# Reading a nanobody interface, swap by swap

Target, a histidine phosphatase family protein from Actinomycetota: MLILVRHGRTGVNAGARLQGHMDAELDELGVEQARVTGEHLRARFPAARIITSPLVRAVDTAMSIGASAINDERFIELNYGDWDGLELSKVPRDEWQQWRRNPHFRPPGGETLVELDQRVRPALEELAEEARATDIIIVSHVSPIKSAVTWALGTGPESTWRMSLDRASICTIAIGPNGPALVSFNETGHLGHLRG

Starting binder, a 116-residue nanobody: QVQLQESGGGLVQPGGSLRLSCAASGDIRRFRRMGWYRQSPGKQRELVATIQSSGITQHVYSVKGRFTISRENAKNAWYLQMNSLKPEDTGVYYCHARDYRLRDSWGQGTQVTVSS

Modelled complex:
């Protein structure tokens, strides 16, 4: 099974800013979210190997699950380019609307949602055969996890605007005879009062 | 470029303790994140512990409760207190720092050997 985990909260998340390649750290709540998520995943998937985005917020979330997480750059967050770290209100409104309507729109200096799929989906295809027989935990971010969900559903990037992923949430994808299937989406029950 | 130098490694029996020190050639308040990595024979270098500029610490699950990262800004140093050492903790330990421009600095490494 593929188990996709969004990293815990950062100070940038709490400030309503876009997080791309800026290497923001987990805040105190994010560290606690990582701890309880790690306890939950170790109990549920004790033999899973761990892959993580190279960004420290993902690496540090993976630390709470197990010792031997392997970095894979293909699961790094969307490159927001010039938008990285901006408050949402400071992104040009016309460019924001184009981004939501057009998966080929590029944030200035960044990457498109189509380009993100072109790096994430091949990585998932490589892991799919192993995931038939073993559990693989992937610690990543909103955009790559939504790409994995659209891959499992057989939909395009336009579907991502109809999805919500909470910090430290879990999605599960089973690999069956007929290909990938989404089993669960945005699980947060393990967080209790640490939701946020 | 800030230079990092580890000290405090050595040979210790299982259940023993060591304290690693990382001395920086400059002001460590320039670092956003400081940490310790280790590399066991035949394995990749793995993250052991981190401390943020805010003082928030994290430790990898396998060392939780046994190892403690700390820092001393006045001495331009950070430390790894290692208690209840196991043979699995054997390896080369590297101090690491990342500045606010996301540039990494590494020490040369210090050997820790846990053997009876």
């Amino acid at each position: 099974m593929l188990i996709l985990v969004r990293h815990g909260r950062t100070g940038v998340n709490a400030g309503a800013r876009l997080q791309g390649h800026m290497d923001a750290e987990l805040d105190e709540l994010g560290v606690e979210q990582a701890r309880v998520t790690g306890e939950h995943l170790r109990a549920r998937f004790p033999a899973a190997r761990i892959i993580t985005s190279p960004l420290v917020r993902a690496v540090d979330t993976a630390m709470s699950i197990g010792a031997s997480a392997i970095n894979d750059e293909r699961f790094i967050e969307l490159n927001y380019g010039d938008w990285d770290g901006l408050e949402l209100s400071k992104v040009p409104r016309d460019e924001w609307q184009q981004w939501r309507r057009n998966p080929h729109f590029r944030p200035p200096g960044g990457e498109t949602l189509v380009e993100l799929d072109q790096r994430v989906r091949p990585a998932l295809e490589e892991l799919a055969e192993e995931a038939r027989a073993t559990d693989i935990i992937i610690v990543s971010h909103v955009s790559p996890i939504k790409s994995a969900v659209t891959w499992a559903l057989g939909t395009g990037p336009e579907s991502t605007w109809r999805m919500s992923l909470d910090r430290a949430s879990i999605c599960t994808i089973a690999i069956g005879p007929n290909g990938p299937a989404l089993v669960s989406f945005n699980e947060t029950g393990h967080l209790g009062h640490l939701r946020g | 470029q800030v230079q990092l130098q580890e000290s405090g490694g050595g040979l210790v029996q299982p259940g023993g303790s060591l304290r690693l020190s990382c001395a920086a050639s400059g002001d460590i308040r320039r670092f956003r994140r400081m940490g310790w990595y280790r590399q066991s024979p035949g394995k990749q270098r793995e993250l052991v512990a981190t401390i943020q500029s805010s003082g928030i610490t994290q430790h990898v699950y396998s060392v939780k409760g046994r190892f403690t990262i700390s820092r001393e800004n006045a001495k331009n140093a950070w430390y790894l207190q290692m208690n209840s050492l196991k043979p699995e903790d054997t390896g080369v330990y590297y101090c690491h720092a990342r500045d606010y421009r996301l540039r990494d600095s590494w020490g040369q490494g210090t050997q820790v050997t846990v053997s009876s």

The target site combines an acidic stretch (D23, E25, D27, E28) and D60 with nonpolar residues such as V31, V56, M63 and A67. Nanobody residues are numbered sequentially, without an antibody scheme. All structures and binding effects here are computed, and none has been checked by experiment.

Each mutant is made from the best design so far, called the template, and compared with it.

## 1. I56->F

What happens when an aromatic ring replaces isoleucine in CDR2?

Result: A large predicted loss. Binder I56 rests against target D27 and E28, whereas the mutant cannot be placed reliably. The ring may be too bulky for this spot.

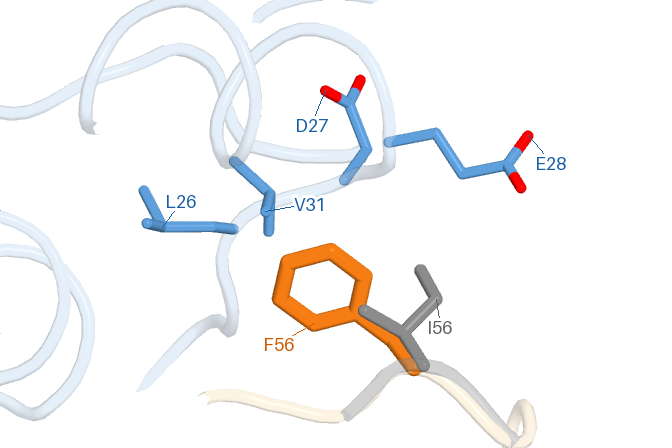
I56->F overlaid on the template's pose near target D27 and E28, with the old side chain gray, the new one orange and target residues blue. These views use one predicted model apiece and draw its polar contacts as dashes; the text counts only contacts that most of the models share.

## 2. Q52->V

How does valine compare with glutamine in CDR2?

Result: The mutant underperforms in silico. Binder Q52 lies against target E25 and hydrogen-bonds to the backbone of L26. The mutant's pose is uncertain, but valine's short, nonpolar side chain could not make that bond.

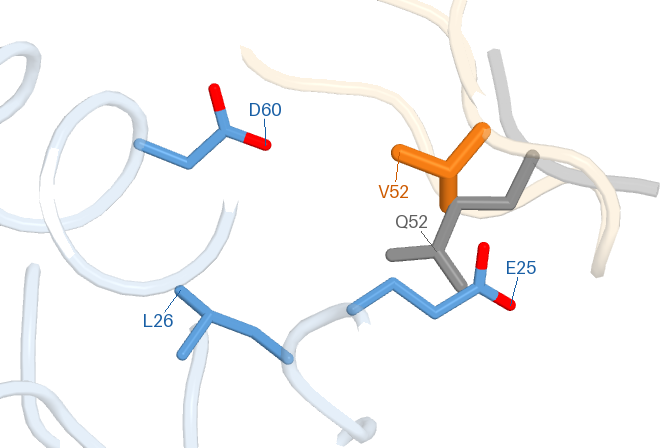
Q52->V beside target E25, L26 and D60.

## 3. R33->V and Q52->Y

What do valine in CDR1 and tyrosine in CDR2 do together?

Result: The pair is expected to reduce affinity sharply. Binder R33 touches target V56 and forms salt bridges with E25 and D60. Valine removes that charge, while tyrosine alters the side chain that bonded to target L26. No dependable pose emerges, and either swap could be responsible.

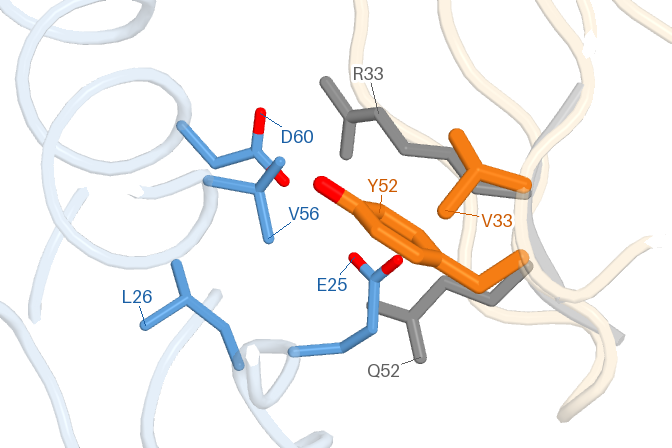
R33->V and Q52->Y overlaid on the template's pose near target E25, L26, V56 and D60.

## 4. R32->S and Q52->R

What if CDR1 gives up an arginine and CDR2 acquires one?

Result: The modelled interaction gets weaker. Binder R32 pairs with target D23 and E25 and hydrogen-bonds to D23's backbone. Serine cannot form salt bridges, and arginine may be too long for Q52's place beside target L26. With the pose unresolved, the two effects cannot be separated.

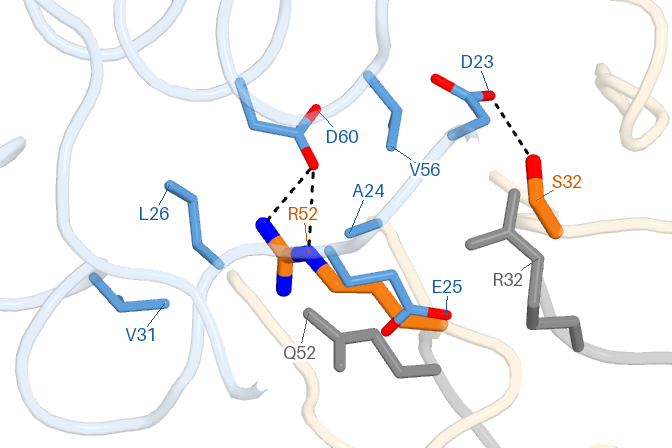
R32->S and Q52->R near target D23, E25, L26 and D60.

## 5. Q58->A

What follows from trimming this CDR2 side chain to a methyl group?

Result: The swap is predicted to diminish binding greatly. Binder Q58 contacts target V31 and M63 and hydrogen-bonds to the backbone of D60. Alanine gives no trustworthy pose, plausibly because it has neither the reach nor the amide.

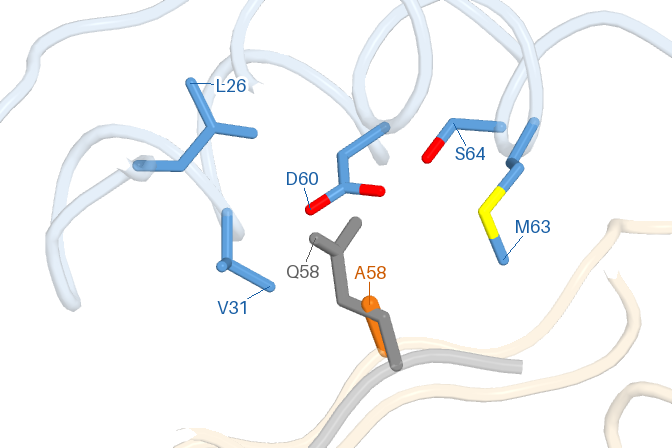
Q58->A beside target V31, D60 and M63.

## 6. Q58->Y

How does tyrosine fare at the same position?

Result: It underperforms by a wide margin in silico, and its placement is uncertain. Tyrosine can hydrogen-bond, but its rigid ring probably cannot copy glutamine's fit among target V31, D60 and M63.

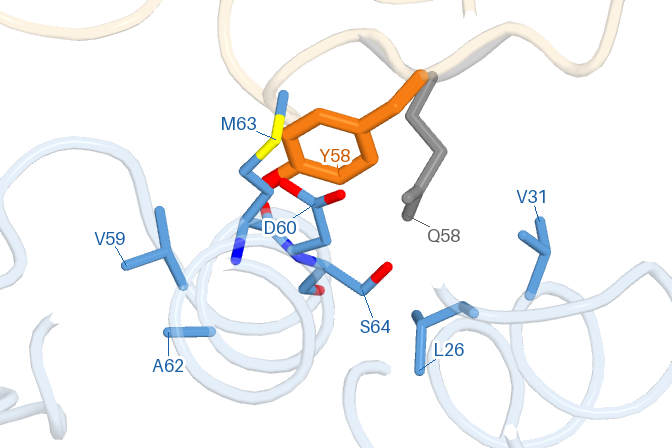
Q58->Y overlaid on the template's pose near target V31, D60 and M63.

## 7. R32->L and R33->G

What happens when both of these CDR1 arginines become uncharged?

Result: The modelled interaction gets much weaker, with no reliable pose. Neither leucine nor glycine can supply the salt bridges to target D23, E25 and D60, and glycine may also loosen the loop. This mutant cannot tell us which arginine matters.

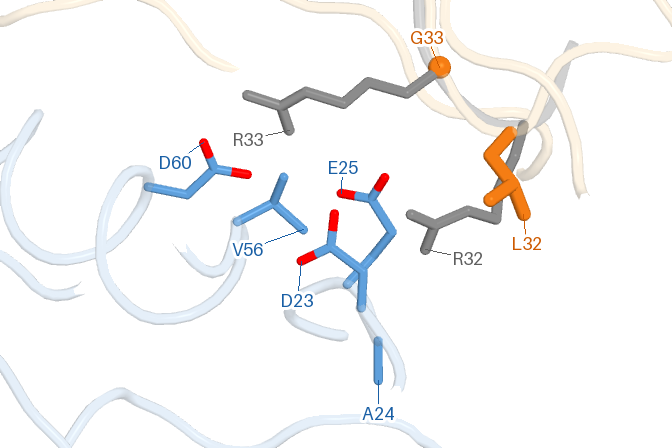
R32->L and R33->G overlaid on the template's pose near target D23, E25 and D60.

## 8. R32->T

What does threonine alone do at this CDR1 position?

Result: A large predicted gain, and this mutant becomes the template. Binder T32 only grazes target E25, giving up arginine's bonds to D23 and E25. In the framework, binder E46 now meets target A67, while binder Y61 loses its backbone hydrogen bond to target M63.

These contacts do not readily explain the gain, though a smaller residue may let the nanobody settle differently. R32's salt bridges appear dispensable, which suggests that the accompanying swaps contributed to the losses in mutants 4 and 7.

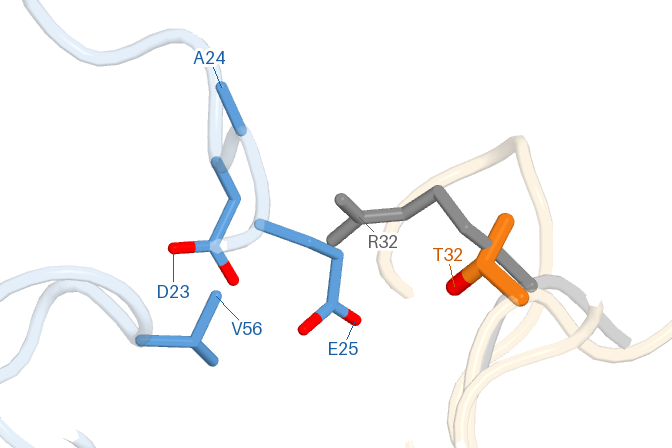
R32->T near target D23 and E25.

## 9. T50->L and L102->R

What comes of leucine in CDR2 combined with arginine in CDR3?

Result: Predicted binding is essentially unchanged, so neither swap is kept. Binder T50 is only just in reach of target D60 and M63, while L50 sits against D60. Binder R102 retains leucine's contact with target D23 and adds a hydrogen bond to the backbone of H21. Extra contacts need not bring a net benefit.

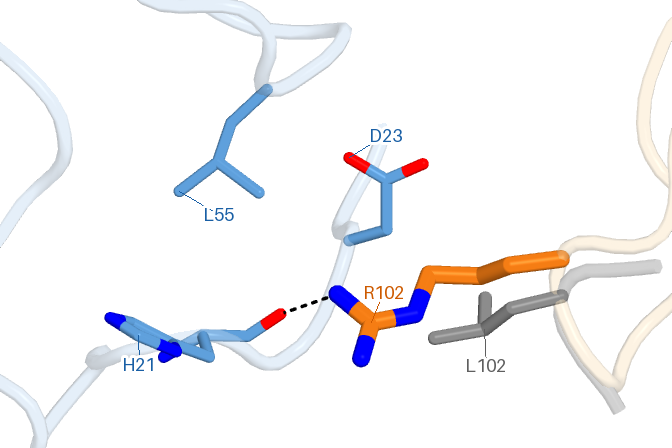
L102->R beside target H21, D23 and L55.

## 10. R98->K and L102->Q

How do lysine and glutamine work together in CDR3?

Result: The pair is expected to enhance affinity, and both swaps join T32 in the template. Binder K98 preserves the salt bridge to target D23 and also touches V56. Binder Q102 stays against D23 and hydrogen-bonds to its backbone, which leucine's side chain cannot do. Either change could account for the gain.

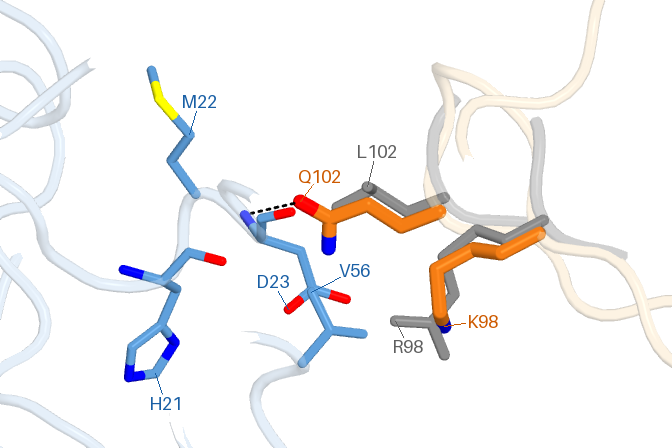
R98->K and L102->Q near target D23 and V56.

## 11. Q52->R and Q58->A

What is the effect of changing these two CDR2 glutamines at once?

Result: The mutant falls far below the template in silico and has no settled pose. It removes the amides that bond to the backbones of target L26 and D60. Q58->A alone brought a large predicted loss earlier, so arginine's share is unclear.

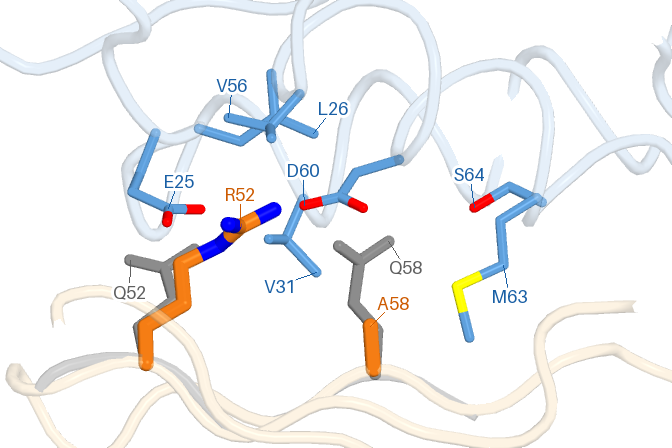
Q52->R and Q58->A overlaid on the template's pose near target L26, V31, D60 and M63.

## 12. T32->R and R33->K

What if CDR1 regains one arginine and its neighbour becomes lysine?

Result: Predicted affinity drops steeply, and the pose is uncertain. Lysine keeps the charge but may not bridge target E25 and D60 as arginine's broad tip does. However, reversing the favorable T32 swap could itself explain the drop.

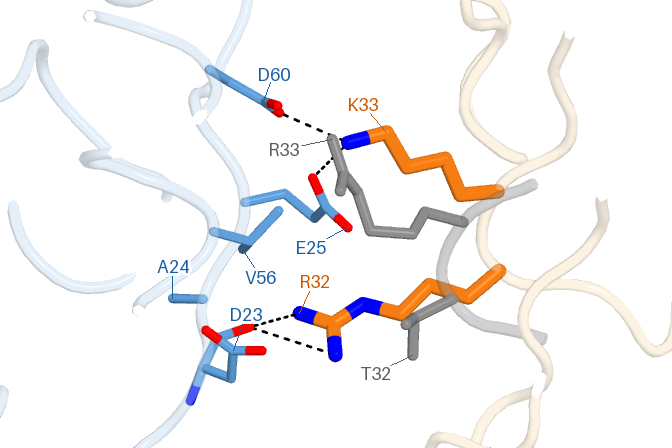
T32->R and R33->K near target D23, E25 and D60.

## 13. R33->H

How does histidine compare with arginine here in CDR1?

Result: A large predicted loss. Binder H33 still touches target V56 and hydrogen-bonds to D60, but both salt bridges disappear, as does binder Q102's bond to target D23. New contacts, from binder S53 to target E25 and from binder T50 to target M63, do not compensate. Histidine is shorter and mostly neutral, so this single swap suggests that the site needs arginine's reach and charge.

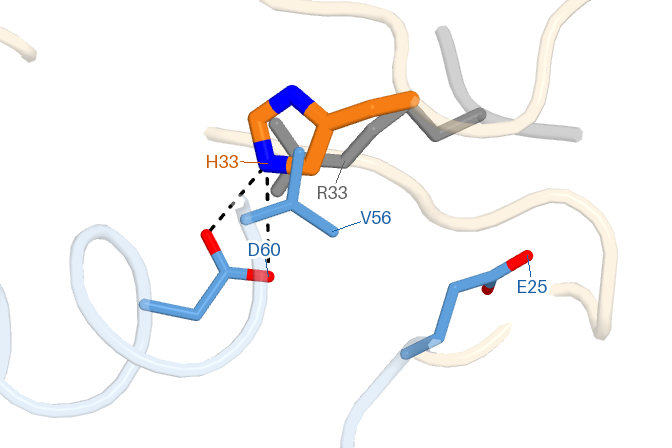
R33->H beside target E25, V56 and D60.

## 14. R33->I and I56->E

What do isoleucine in CDR1 and glutamate in CDR2 do together?

Result: They are predicted to diminish binding severely, leaving no credible pose. Binder I33 cannot form salt bridges with target E25 and D60, and binder E56 would bring negative charge beside target D27 and E28. Both are plausible causes.

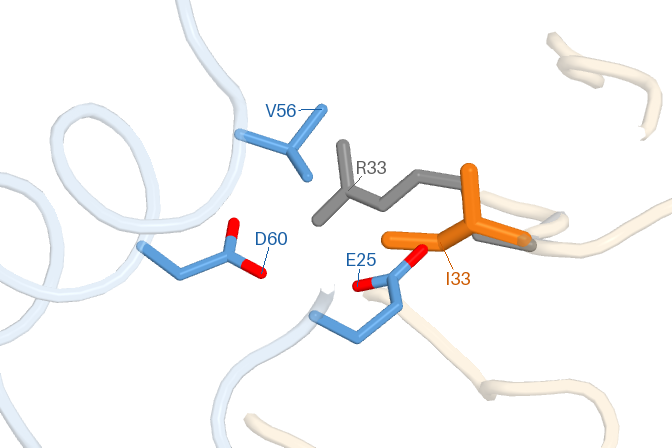
R33->I overlaid on the template's pose near target E25, V56 and D60.

## 15. Q58->M

How does methionine, similar in length to glutamine, behave in CDR2?

Result: The modelled interaction gets weaker. Binder M58 contacts target L26, V31, D60 and M63 but loses the hydrogen bond to D60's backbone. Its loss is smaller than those of alanine and tyrosine on the earlier template, suggesting that both shape and the amide matter.

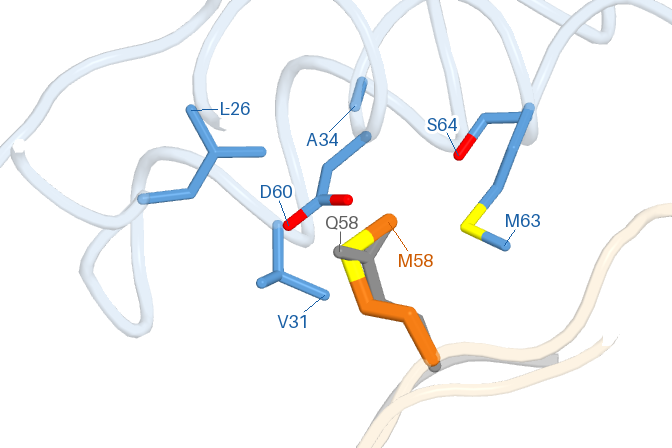
Q58->M among target L26, V31, D60 and M63.

## What this target wants

The best design is mutant 10, carrying R32->T, R98->K and L102->Q: QVQLQESGGGLVQPGGSLRLSCAASGDIRRFTRMGWYRQSPGKQRELVATIQSSGITQHVYSVKGRFTISRENAKNAWYLQMNSLKPEDTGVYYCHAKDYRQRDSWGQGTQVTVSS

It far outperforms the starting nanobody in silico, and its predicted interface is moderately confident.

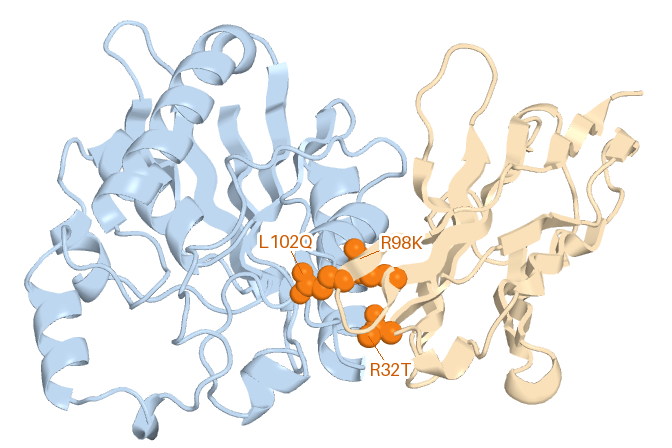
The final complex, with the target pale blue, the binder pale orange and side chains that differ from the start as orange spheres.

The predictions favor arginine at binder position 33, bridging target E25 and D60, with a small threonine beside it at 32. In CDR2 they favor glutamines at 52 and 58, bonding to the target backbone, and isoleucine over phenylalanine at 56. In CDR3, K98 and Q102 are favored as a pair around target D23. Framework residues E46, L47, V60 and Y61 complete the interface against target M63, A67 and R42, though no swap tests them.

The predictions argue against replacing binder R33, putting aromatic rings at 56 or 58, or trading either CDR2 glutamine for a nonpolar residue. They also warn against assuming that every salt bridge helps: on this acidic surface, where a positive charge sits appears to matter more than how many there are.